User: What surface does this antibody Fv cover on its target, a viral DUF5824 domain-containing protein?

Target: MAVRRKPLSAKTLATLRAKAKKSKLFNLADLKASFRRGQGAFLSAGSRPRIPMNAWAMARVNKLIKRGRSGTFDKDIIRRASKRKRK

Starting design: VH: EVQLQQSGPGLVKPSQTLSLTCAISGDLGDDGYVSWNWIRQSPSRGLEWLGRTEFDIFRFNDYAVSVKSRITINPDTSKNQFSLQLNSVTPEDTAVYYCARVYLDVTNPSSSFAADVWGQGTMVTVSS VL: QAVVTQPASVSGSPGQSITISCTGTSSDIGNYRSLSWYQQHPGKAPKLIIYEVSKRSSGISYRFSGSKSGNTASLTISGLQAEDEANYYCSSLFGYQSFGGGTKVTVL

Structure prediction before any mutation:
Amino acid sequence: MAVRRKPLSAKTLATLRAKAKKSKLFNLADLKASFRRGQGAFLSAGSRPRIPMNAWAMARVNKLIKRGRSGTFDKDIIRRASKRKRK
Amino acid sequence: EVQLQQSGPGLVKPSQTLSLTCAISGDLGDDGYVSWNWIRQSPSRGLEWLGRTEFDIFRFNDYAVSVKSRITINPDTSKNQFSLQLNSVTPEDTAVYYCARVYLDVTNPSSSFAADVWGQGTMVTVSS
Amino acid sequence: QAVVTQPASVSGSPGQSITISCTGTSSDIGNYRSLSWYQQHPGKAPKLIIYEVSKRSSGISYRFSGSKSGNTASLTISGLQAEDEANYYCSSLFGYQSFGGGTKVTVL
């Protein structure tokens, strides 16, 4: 299982860090988790017409950030992020 | 709301390069997978997809086989624009050229692509 | 490259229903949900009306419906109105990379 998941590239990590800095809700760990789920969803969804896996995974992160507390996916991430803000 | 505004010359001489720009304003649709596309329409070939580009850091270009040797699509993410260059044009390249957004919801397993927003079109005539 | 076939023209009277067919193969229509329909009035850009075989795009009247059976997709326009007079294109191969030849709808 883990053999298909290489470490995130420096470019991907830098992008996720920048997004986390701008987000009022999500931290870097949240966005990394969402990105990894996007990679997993891409692999399990079967053939897609020449879309790069990492572009697919980043689109998931962008949707999570845009929907915030109103998101319908990554709900465990949304819940833990929401608990952090209440403190 | 997203809008696509095209610009570029409408007359190009044979053997020259056709160059068009598409400017994007409003919501880029970044809550899904988005690609930026060029599609042309002529009486002889109808609607014909030419290629696409992406704005993200993974930047991916894909071109139709029929034009692959002559086409370049360049994103300019700092200006929210993307361009078309088609080299070595002939009268067969005379068409109305459209830019279009293609959108896919990556979190809906039944989702499919759609060219949901189109530019106004640019008539390009290739003639001496 | 997928090739889909549409009739050249279809006509109907105001208030009637018409259906436009789009026929291909299992590799371009039958096995996929990536099929779209576009409306184009003269001098205008194409406009997405149906995606994913049967889903209406934002702002599109429920008079427009799409379906698929085997290797044939269908666009149905009910309650035909003068403004529906236009060319209609189906698109297979991911819903935007291969277009049919178009069908001219005439409202009598």
């Amino acid at each position: 299982m883990a053999v298909r998941r290489k470490p995130l590239s420096a470019k991907t990590l830098a992008t996720l860090r920048a997004k986390a800095k701008k987000s009022k809700l999500f931290n870097l760990a949240d966005l990394k988790a969402s990105f990894r789920r996007g990679q997993g969803a891409f692999l399990s969804a079967g053939s897609r017409p020449r879309i790069p896996m990492n572009a697919w995974a980043m689109a998931r992160v962008n949707k999570l950030i845009k929907r915030g507390r109103s998101g319908t996916f990554d709900k465990d991430i949304i819940r833990r992020a929401s608990k952090r803000k209440r403190k | 709301e997203v809008q696509l505004q095209q610009s570029g010359p409408g007359l190009v001489k044979p053997s020259q390069t056709l160059s068009l720009t598409c400017a994007i304003s409003g919501d880029l649709g970044d809550d899904g997978y988005v690609s930026w596309n060029w599609i042309r329409q002529s009486p002889s070939r109808g609607l014909e997809w030419l290629g696409r580009t992406e704005f993200d850091i993974f930047r991916f270009n894909d071109y139709a086989v029929s034009v692959k040797s002559r086409i370049t699509i360049n994103p300019d993410t700092s200006k929210n624009q993307f361009s078309l260059q088609l080299n070595s044009v002939t009268p067969e390249d005379t068409a109305v050229y459209y830019c279009a957004r293609v959108y896919l919801d990556v979190t809906n397993p039944s989702s499919s692509f759609a060219a949901d927003v189109w530019g106004q079109g640019t008539m390009v005539t290739v003639s001496s | 490259q997928a090739v889909v076939t549409q009739p050249a023209s279809v006509s109907g009277s105001p208030g009637q229903s018409i259906t436009i067919s789009c026929t291909g193969t299992s590799s371009d229509i039958g096995n996929y949900r990536s099929l779209s329909w576009y409306q184009q009035h003269p001098g205008k850009a194409p406009k997405l009306i149906i995606y994913e075989v049967s889903k209406r795009s934002s702002g599109i009247s429920y008079r427009f419906s799409g379906s698929k059976s085997g290797n044939t997709a269908s666009l149905t326009i009910s309650g035909l109105q003068a403004e529906d007079e236009a060319n209609y294109y189906c698109s297979s191969l991911f819903g935007y990379q291969s277009f049919g030849g178009g069908t001219k709808v005439t409202v009598l």

Reply: It covers a lysine- and arginine-rich surface of helices and loops with a hydrophobic patch. All structures and all gains, losses and neutral effects here are computed estimates, not measurements. Numbering is sequential along each chain; binder residues carry VH or VL, and the rest are the target's.

Initially, VH CDR-H1 forms salt bridges with Lys66, CDR-H2 reaches Lys11 and Pro52, and CDR-H3 meets Trp56 and Lys63. VL touches Pro49. The best design so far serves as the template.

User: What does VH Y33N+I57L+F60Y+F113G do?

Reply: It scores below the template, and its placement is uncertain. VH Tyr33 and VH Phe113 both lie against Ile51 in the template, so removing their rings may uncover that hydrophobic side chain, though no edit is isolated.

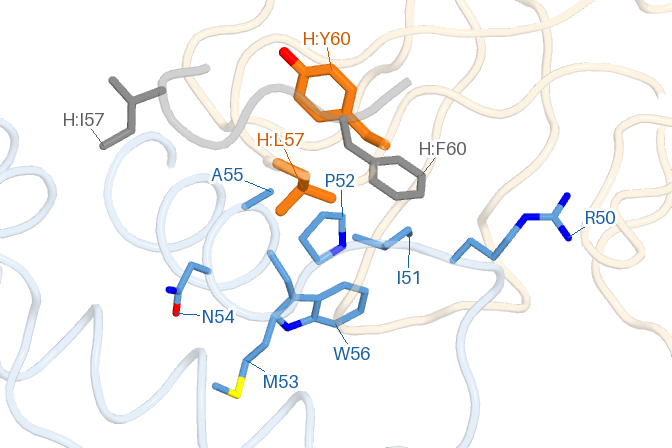
VH I57L+F60Y laid onto the template's pose near target Arg50 to Trp56, with old side chains gray, new ones orange and target residues blue. Dashes in these pictures mark polar contacts in a single prediction; only those that persist from model to model count as bonds in the text.

User: And VH Y33W+F60W+V106Y with VL Q97L?

Reply: This is predicted to impair binding. No reliable pose emerges, but larger rings might crowd the interface, for instance where the small VH Val106 fits against Trp56, Ala59 and Arg60.

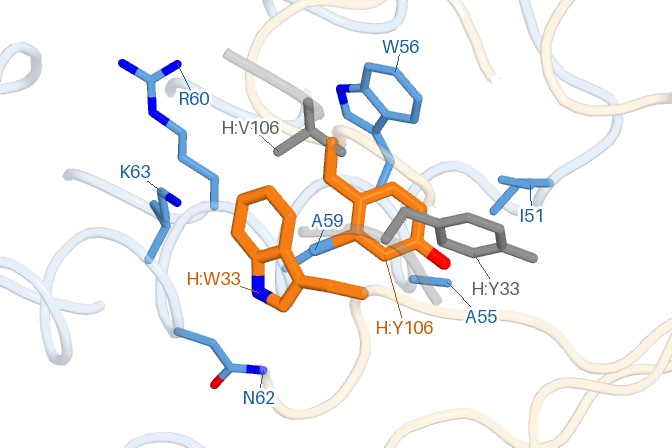
VH V106Y+Y33W near target Ile51, Trp56, Ala59 and Arg60.

User: What about VH I57S+F58L?

Reply: Predicted affinity decreases. In the template, VH Ile57 rests against Lys11 and Thr15, and VH Phe58 against Asn54, Ala55 and Met58. Both replacements offer less nonpolar surface, a plausible cost, although their contacts cannot be assigned.

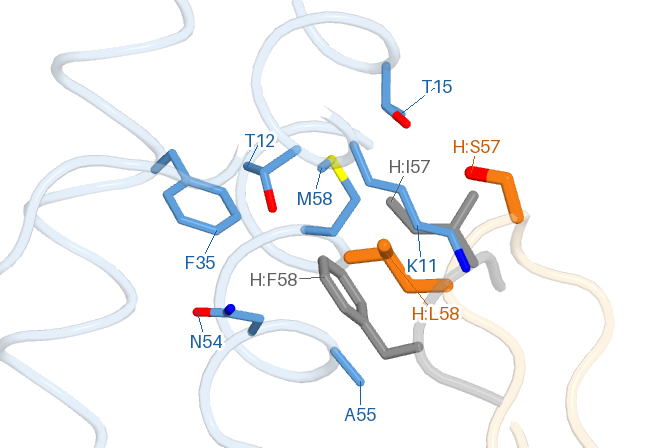
VH F58L+I57S near target Lys11, Thr15, Asn54 and Met58.

User: How does VH E54D+D105R+T107I with VL F94I fare?

Reply: The predicted effect is negative, with no dependable structure. The template holds Lys63 through a salt bridge from VH Asp105 and a hydrogen bond from VH Thr107. Arginine reverses the charge and isoleucine lacks the hydroxyl, so both probably suit that lysine poorly.

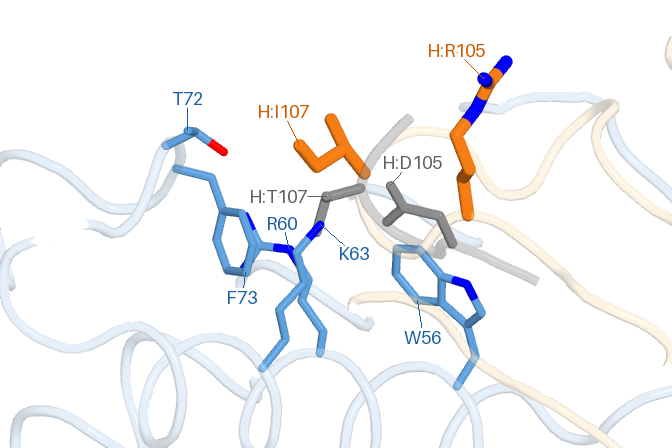
VH T107I+D105R near target Arg60, Lys63 and Phe73.

User: And VH D56T+F58I+L104V+V106L?

Reply: It is predicted to diminish binding. The edits remove the ring beside Met58 and reshape two side chains touching Trp56. Hydrophobicity alone may not preserve the fit, but the new arrangement is too uncertain to tell.

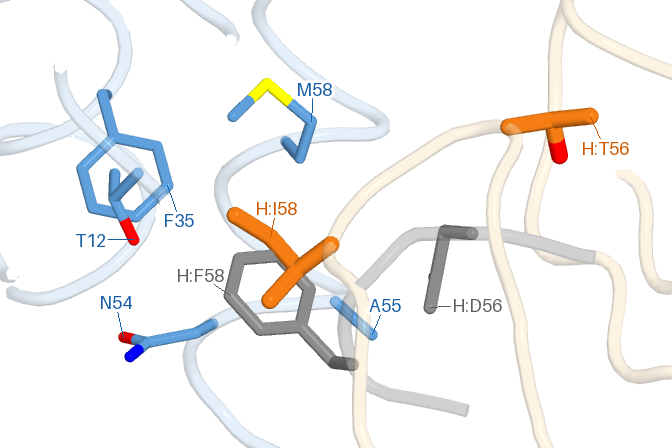
VH F58I+D56T near target Asn54, Ala55 and Met58.

User: What about VH D31E+G32P+F58L with VL F94M?

Reply: This design scores below the template and cannot be placed reliably. It gives up aromatic rings against Met58 and Pro49, while proline in place of glycine could strain CDR-H1.

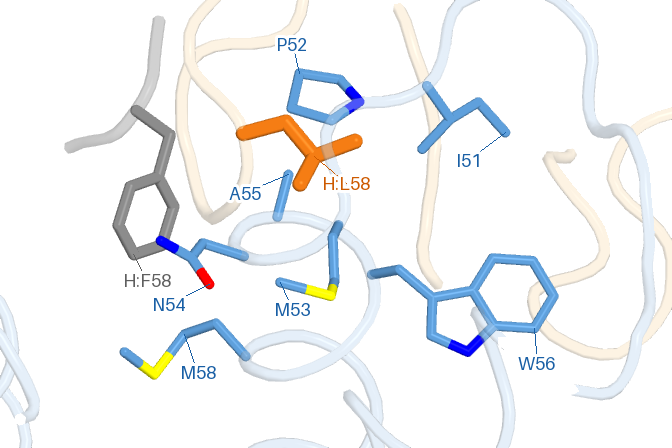
VH F58L laid onto the template's pose near target Asn54, Ala55 and Met58.

User: And VH Y103W+S110N with VL L93Y+Y96E?

Reply: Predicted affinity increases greatly, and this becomes the template. None of these positions has a stable target contact beforehand. Now VL Tyr93 lies against Pro49 and hydrogen-bonds to its backbone, while VL Glu96 forms a salt bridge with Arg50. That arginine also gains backbone hydrogen bonds from VH Tyr63 and VL Gly95. Gripping this loop probably helps, though the VH edits, still without steady contacts, could contribute indirectly.

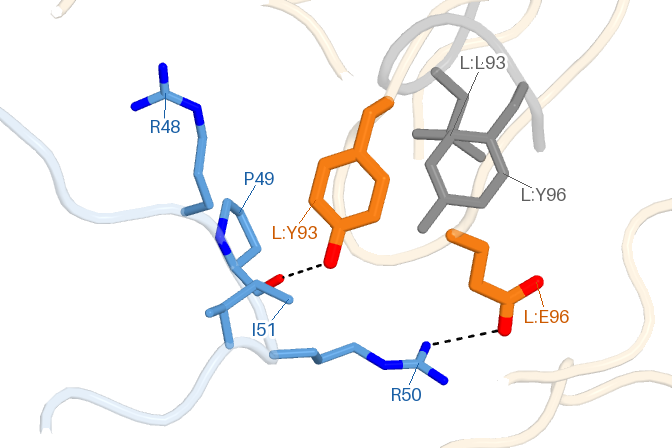
VL L93Y+Y96E near target Arg48, Pro49, Arg50 and Ile51.

User: What does VH F58D+T107A do?

Reply: It scores far below the template. VH Asp58 only grazes Lys11, abandoning the ring's contacts with Asn54, Ala55 and Met58. VH Ala107 loses the hydrogen bond to Lys63 and the contact with Phe73. Either loss could matter.

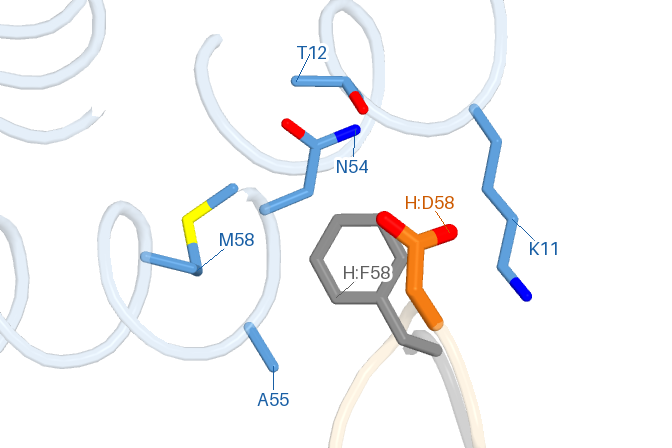
VH F58D near target Lys11, Asn54, Ala55 and Met58.

User: How about VH D27S+D31P with VL R33L+G95N?

Reply: The predicted effect is strongly negative. Salt bridges from VH Asp27 to Lys66 and VH Asp31 to Arg67 disappear, as does the VH Thr107 hydrogen bond to Lys63. VH Asp30 picks up Arg67, but a less acidic loop seems a poorer match for this basic helix.

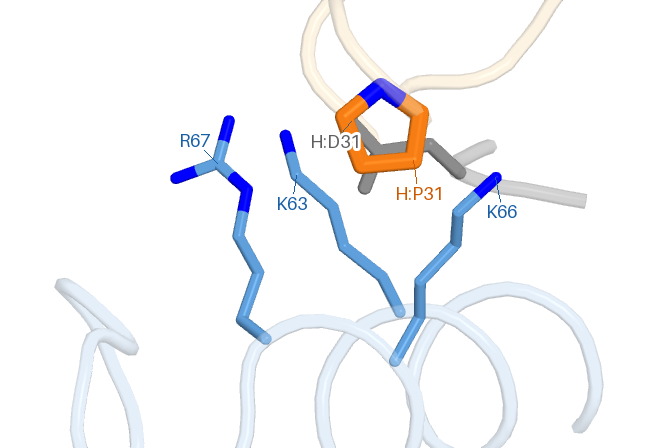
VH D31P near target Lys63, Lys66 and Arg67.

User: And VH D31L+L104V?

Reply: Predicted affinity decreases. VH Val104 keeps the Trp56 contact, whereas VH Leu31 leaves Lys63, Lys66 and Arg67 and merely brushes Asn62. The bonds from VH Asp27 to Lys66 and VH Thr107 to Lys63 also go. The lost acid looks the likelier cause.

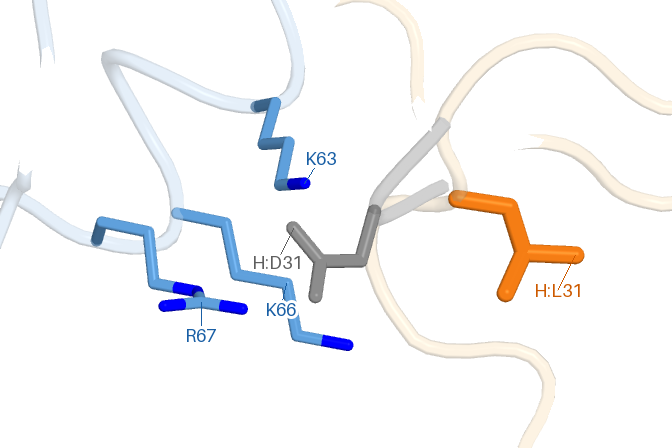
VH D31L near target Lys63, Lys66 and Arg67.

User: What about VH S35L+V106P with VL G30R+G95D?

Reply: It is predicted to improve binding and becomes the template. VH Pro106 keeps valine's contacts with Ala59 and Arg60, reaches Lys63 and makes a backbone hydrogen bond to Trp56, perhaps by stiffening the loop. VL Asp95 forms a salt bridge with Arg50, where glycine offers only backbone. VH Leu35 scarcely reaches Ile51, and VL Arg30 has no lasting contact. Together, the gains apparently outweigh losses that include the VH Asp27 salt bridge.

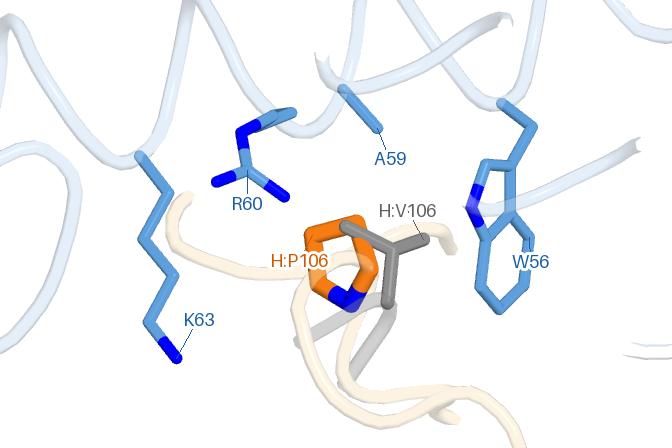
VH V106P near target Trp56, Ala59, Arg60 and Lys63.

User: How does VH D30E+L104R+P106I with VL D95E fare?

Reply: Predicted affinity decreases sharply, and the pose becomes uncertain. Arginine replaces the leucine against Trp56, bringing positive charge toward an already basic surface. Losing the proline or lengthening the acids paired with Lys66 and Arg50 may also hurt.

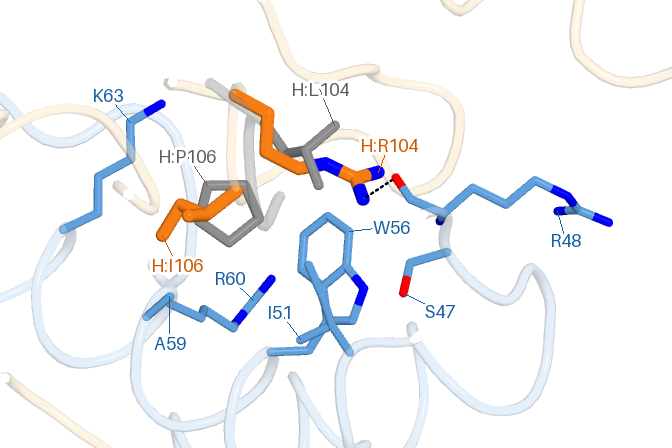
VH P106I+L104R near target Arg48, Trp56, Arg60 and Lys63.

User: And VH Y33V+I57Y+F60D+D105W?

Reply: This scores far below the template, with no trustworthy placement. In the template, VH Tyr33 spans Ile51, Ala55, Trp56 and Ala59, which valine is probably too small to do. Tryptophan also cannot replace the VH Asp105 salt bridge to Lys63.

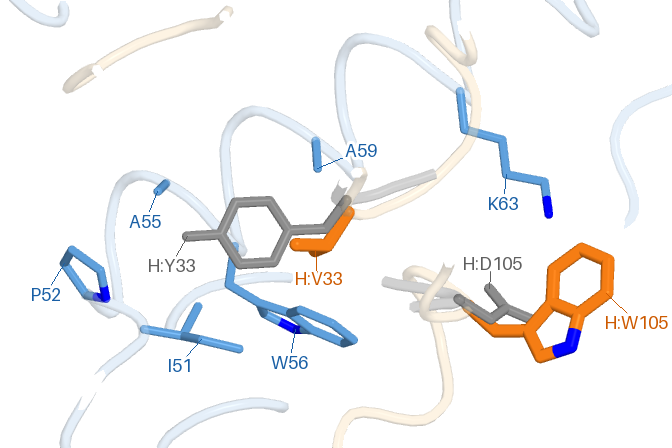
VH Y33V+D105W near target Ile51, Trp56, Ala59 and Lys63.

User: What about VH L35W+D105Y+T107D with VL Y93V?

Reply: It is predicted to impair binding severely. The edits replace VH Asp105 and VH Thr107, both bonded to Lys63, and remove the VL hydroxyl that bonds to Pro49's backbone. The new acid does not rescue the combination, whose contacts remain unresolved.

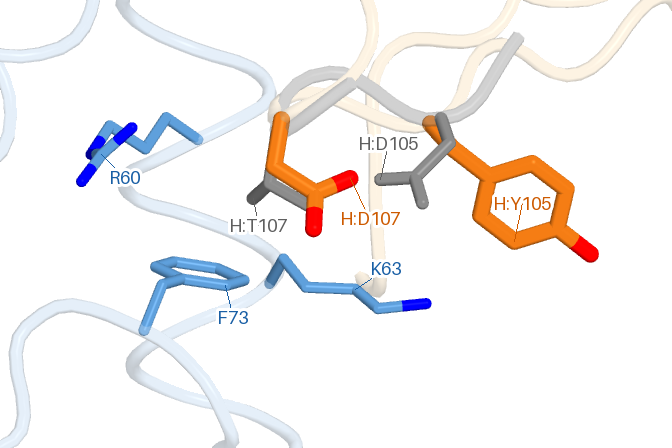
VH T107D+D105Y near target Arg60, Lys63 and Phe73.

User: And VH L104Y with VL L35V?

Reply: The predicted effect is negative. VH Tyr104 retains Trp56 and adds Ala59, while VL position 35 has no stable contact either way. Despite gains in CDR-H2, VH Tyr33 loses Ile51 and Ala55, and VH Asp30 loses its Lys66 salt bridge. The larger ring may displace its neighbours.

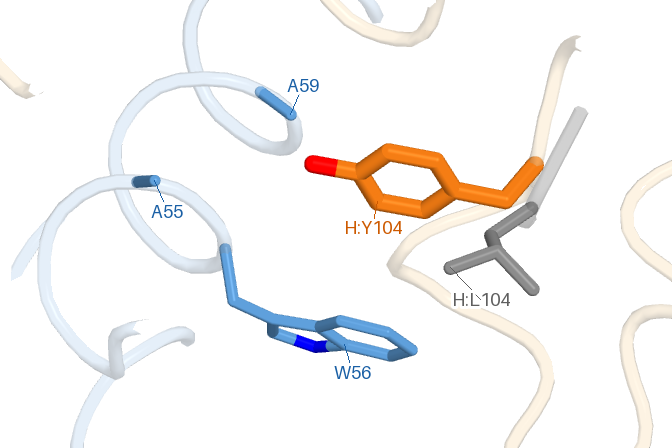
VH L104Y near target Ala55, Trp56 and Ala59.

User: What does VH E54T+F60V do?

Reply: It is predicted to boost binding, so both edits enter the template. VH Thr54 drops a marginal contact with Ala55, and VH Val60 keeps Pro52 but gives up Arg50 and Ile51. Elsewhere, VH Pro106 settles against Trp56, while VL Glu96 stops resting against Arg50. These contacts do not readily explain the gain.

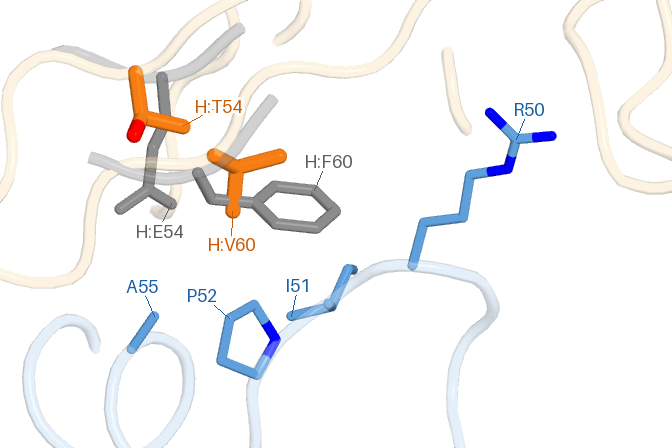
VH F60V+E54T near target Arg50, Ile51, Pro52 and Ala55.

User: How about VH I57V with VL Y93F?

Reply: Predicted affinity is essentially unchanged, and the template stays. VH Val57 loses Thr15 but keeps its contact and backbone hydrogen bond with Lys11. VL Phe93 leaves Pro49 and only skims Arg50. Both trims appear tolerable here.

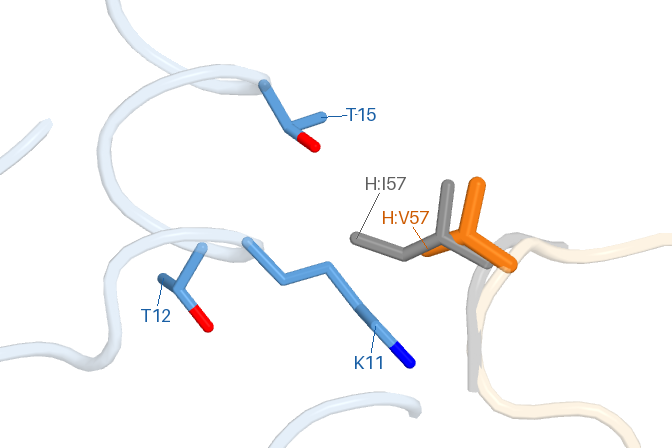
VH I57V near target Lys11, Thr12 and Thr15.

User: And VH L104F+P109Q+S111E with VL D95Q?

Reply: It is predicted to diminish binding greatly. VH Glu111 gains a salt bridge to Arg48, but the backbone hydrogen bonds from VH Pro109 and VH Ser111 to that arginine vanish. VL Gln95 loses its salt bridge and hydrogen bond to Arg50. VH Phe104 still meets Trp56, while VH Tyr33 and VH Pro106 no longer lie against it. The new charge pair apparently cannot cover these losses.

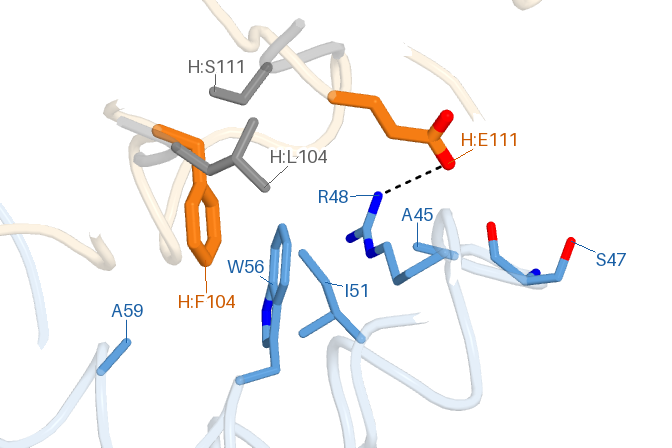
VH L104F+S111E near target Arg48, Ile51 and Trp56.

User: Which design is best overall?

Reply: The design carrying VH S35L+E54T+F60V+Y103W+V106P+S110N and VL G30R+L93Y+G95D+Y96E scores far above the start and has a confidently predicted interface.

Final design: VH: EVQLQQSGPGLVKPSQTLSLTCAISGDLGDDGYVLWNWIRQSPSRGLEWLGRTTFDIFRVNDYAVSVKSRITINPDTSKNQFSLQLNSVTPEDTAVYYCARVWLDPTNPNSSFAADVWGQGTMVTVSS VL: QAVVTQPASVSGSPGQSITISCTGTSSDIRNYRSLSWYQQHPGKAPKLIIYEVSKRSSGISYRFSGSKSGNTASLTISGLQAEDEANYYCSSYFDEQSFGGGTKVTVL

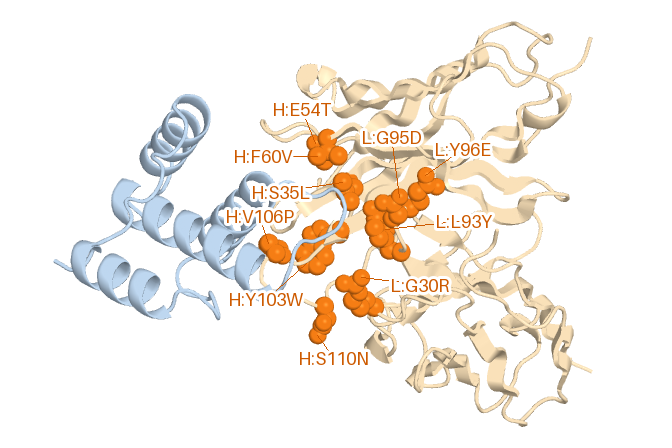
The whole final complex, with the target pale blue, the binder pale orange and side chains that differ from the start as orange spheres.

User: What does this target want from a binder?

Reply: The predictions favor acids facing its basic residues: VH Asp27, Asp30 and Asp31 toward target Lys66 and Arg67, VH Asp105 toward Lys63, and VL Asp95 toward Arg50. VH Thr107 adds a hydrogen bond to Lys63, and the CDR-H3 backbone holds Arg48.

On the hydrophobic patch, they favor rings at VH Tyr33, VH Phe58 and VH Phe113, with the more compact VH Leu104 and VH Pro106 against Trp56. VH Val60 suffices beside Pro52, and VL Tyr93 covers Pro49.

Because the edits come in groups, single-position preferences remain inferences. Still, the predictions argue against removing the paired acids, shrinking those central rings, putting bulk or positive charge at VH position 104, or trading backbone hydrogen bonds for a new salt bridge.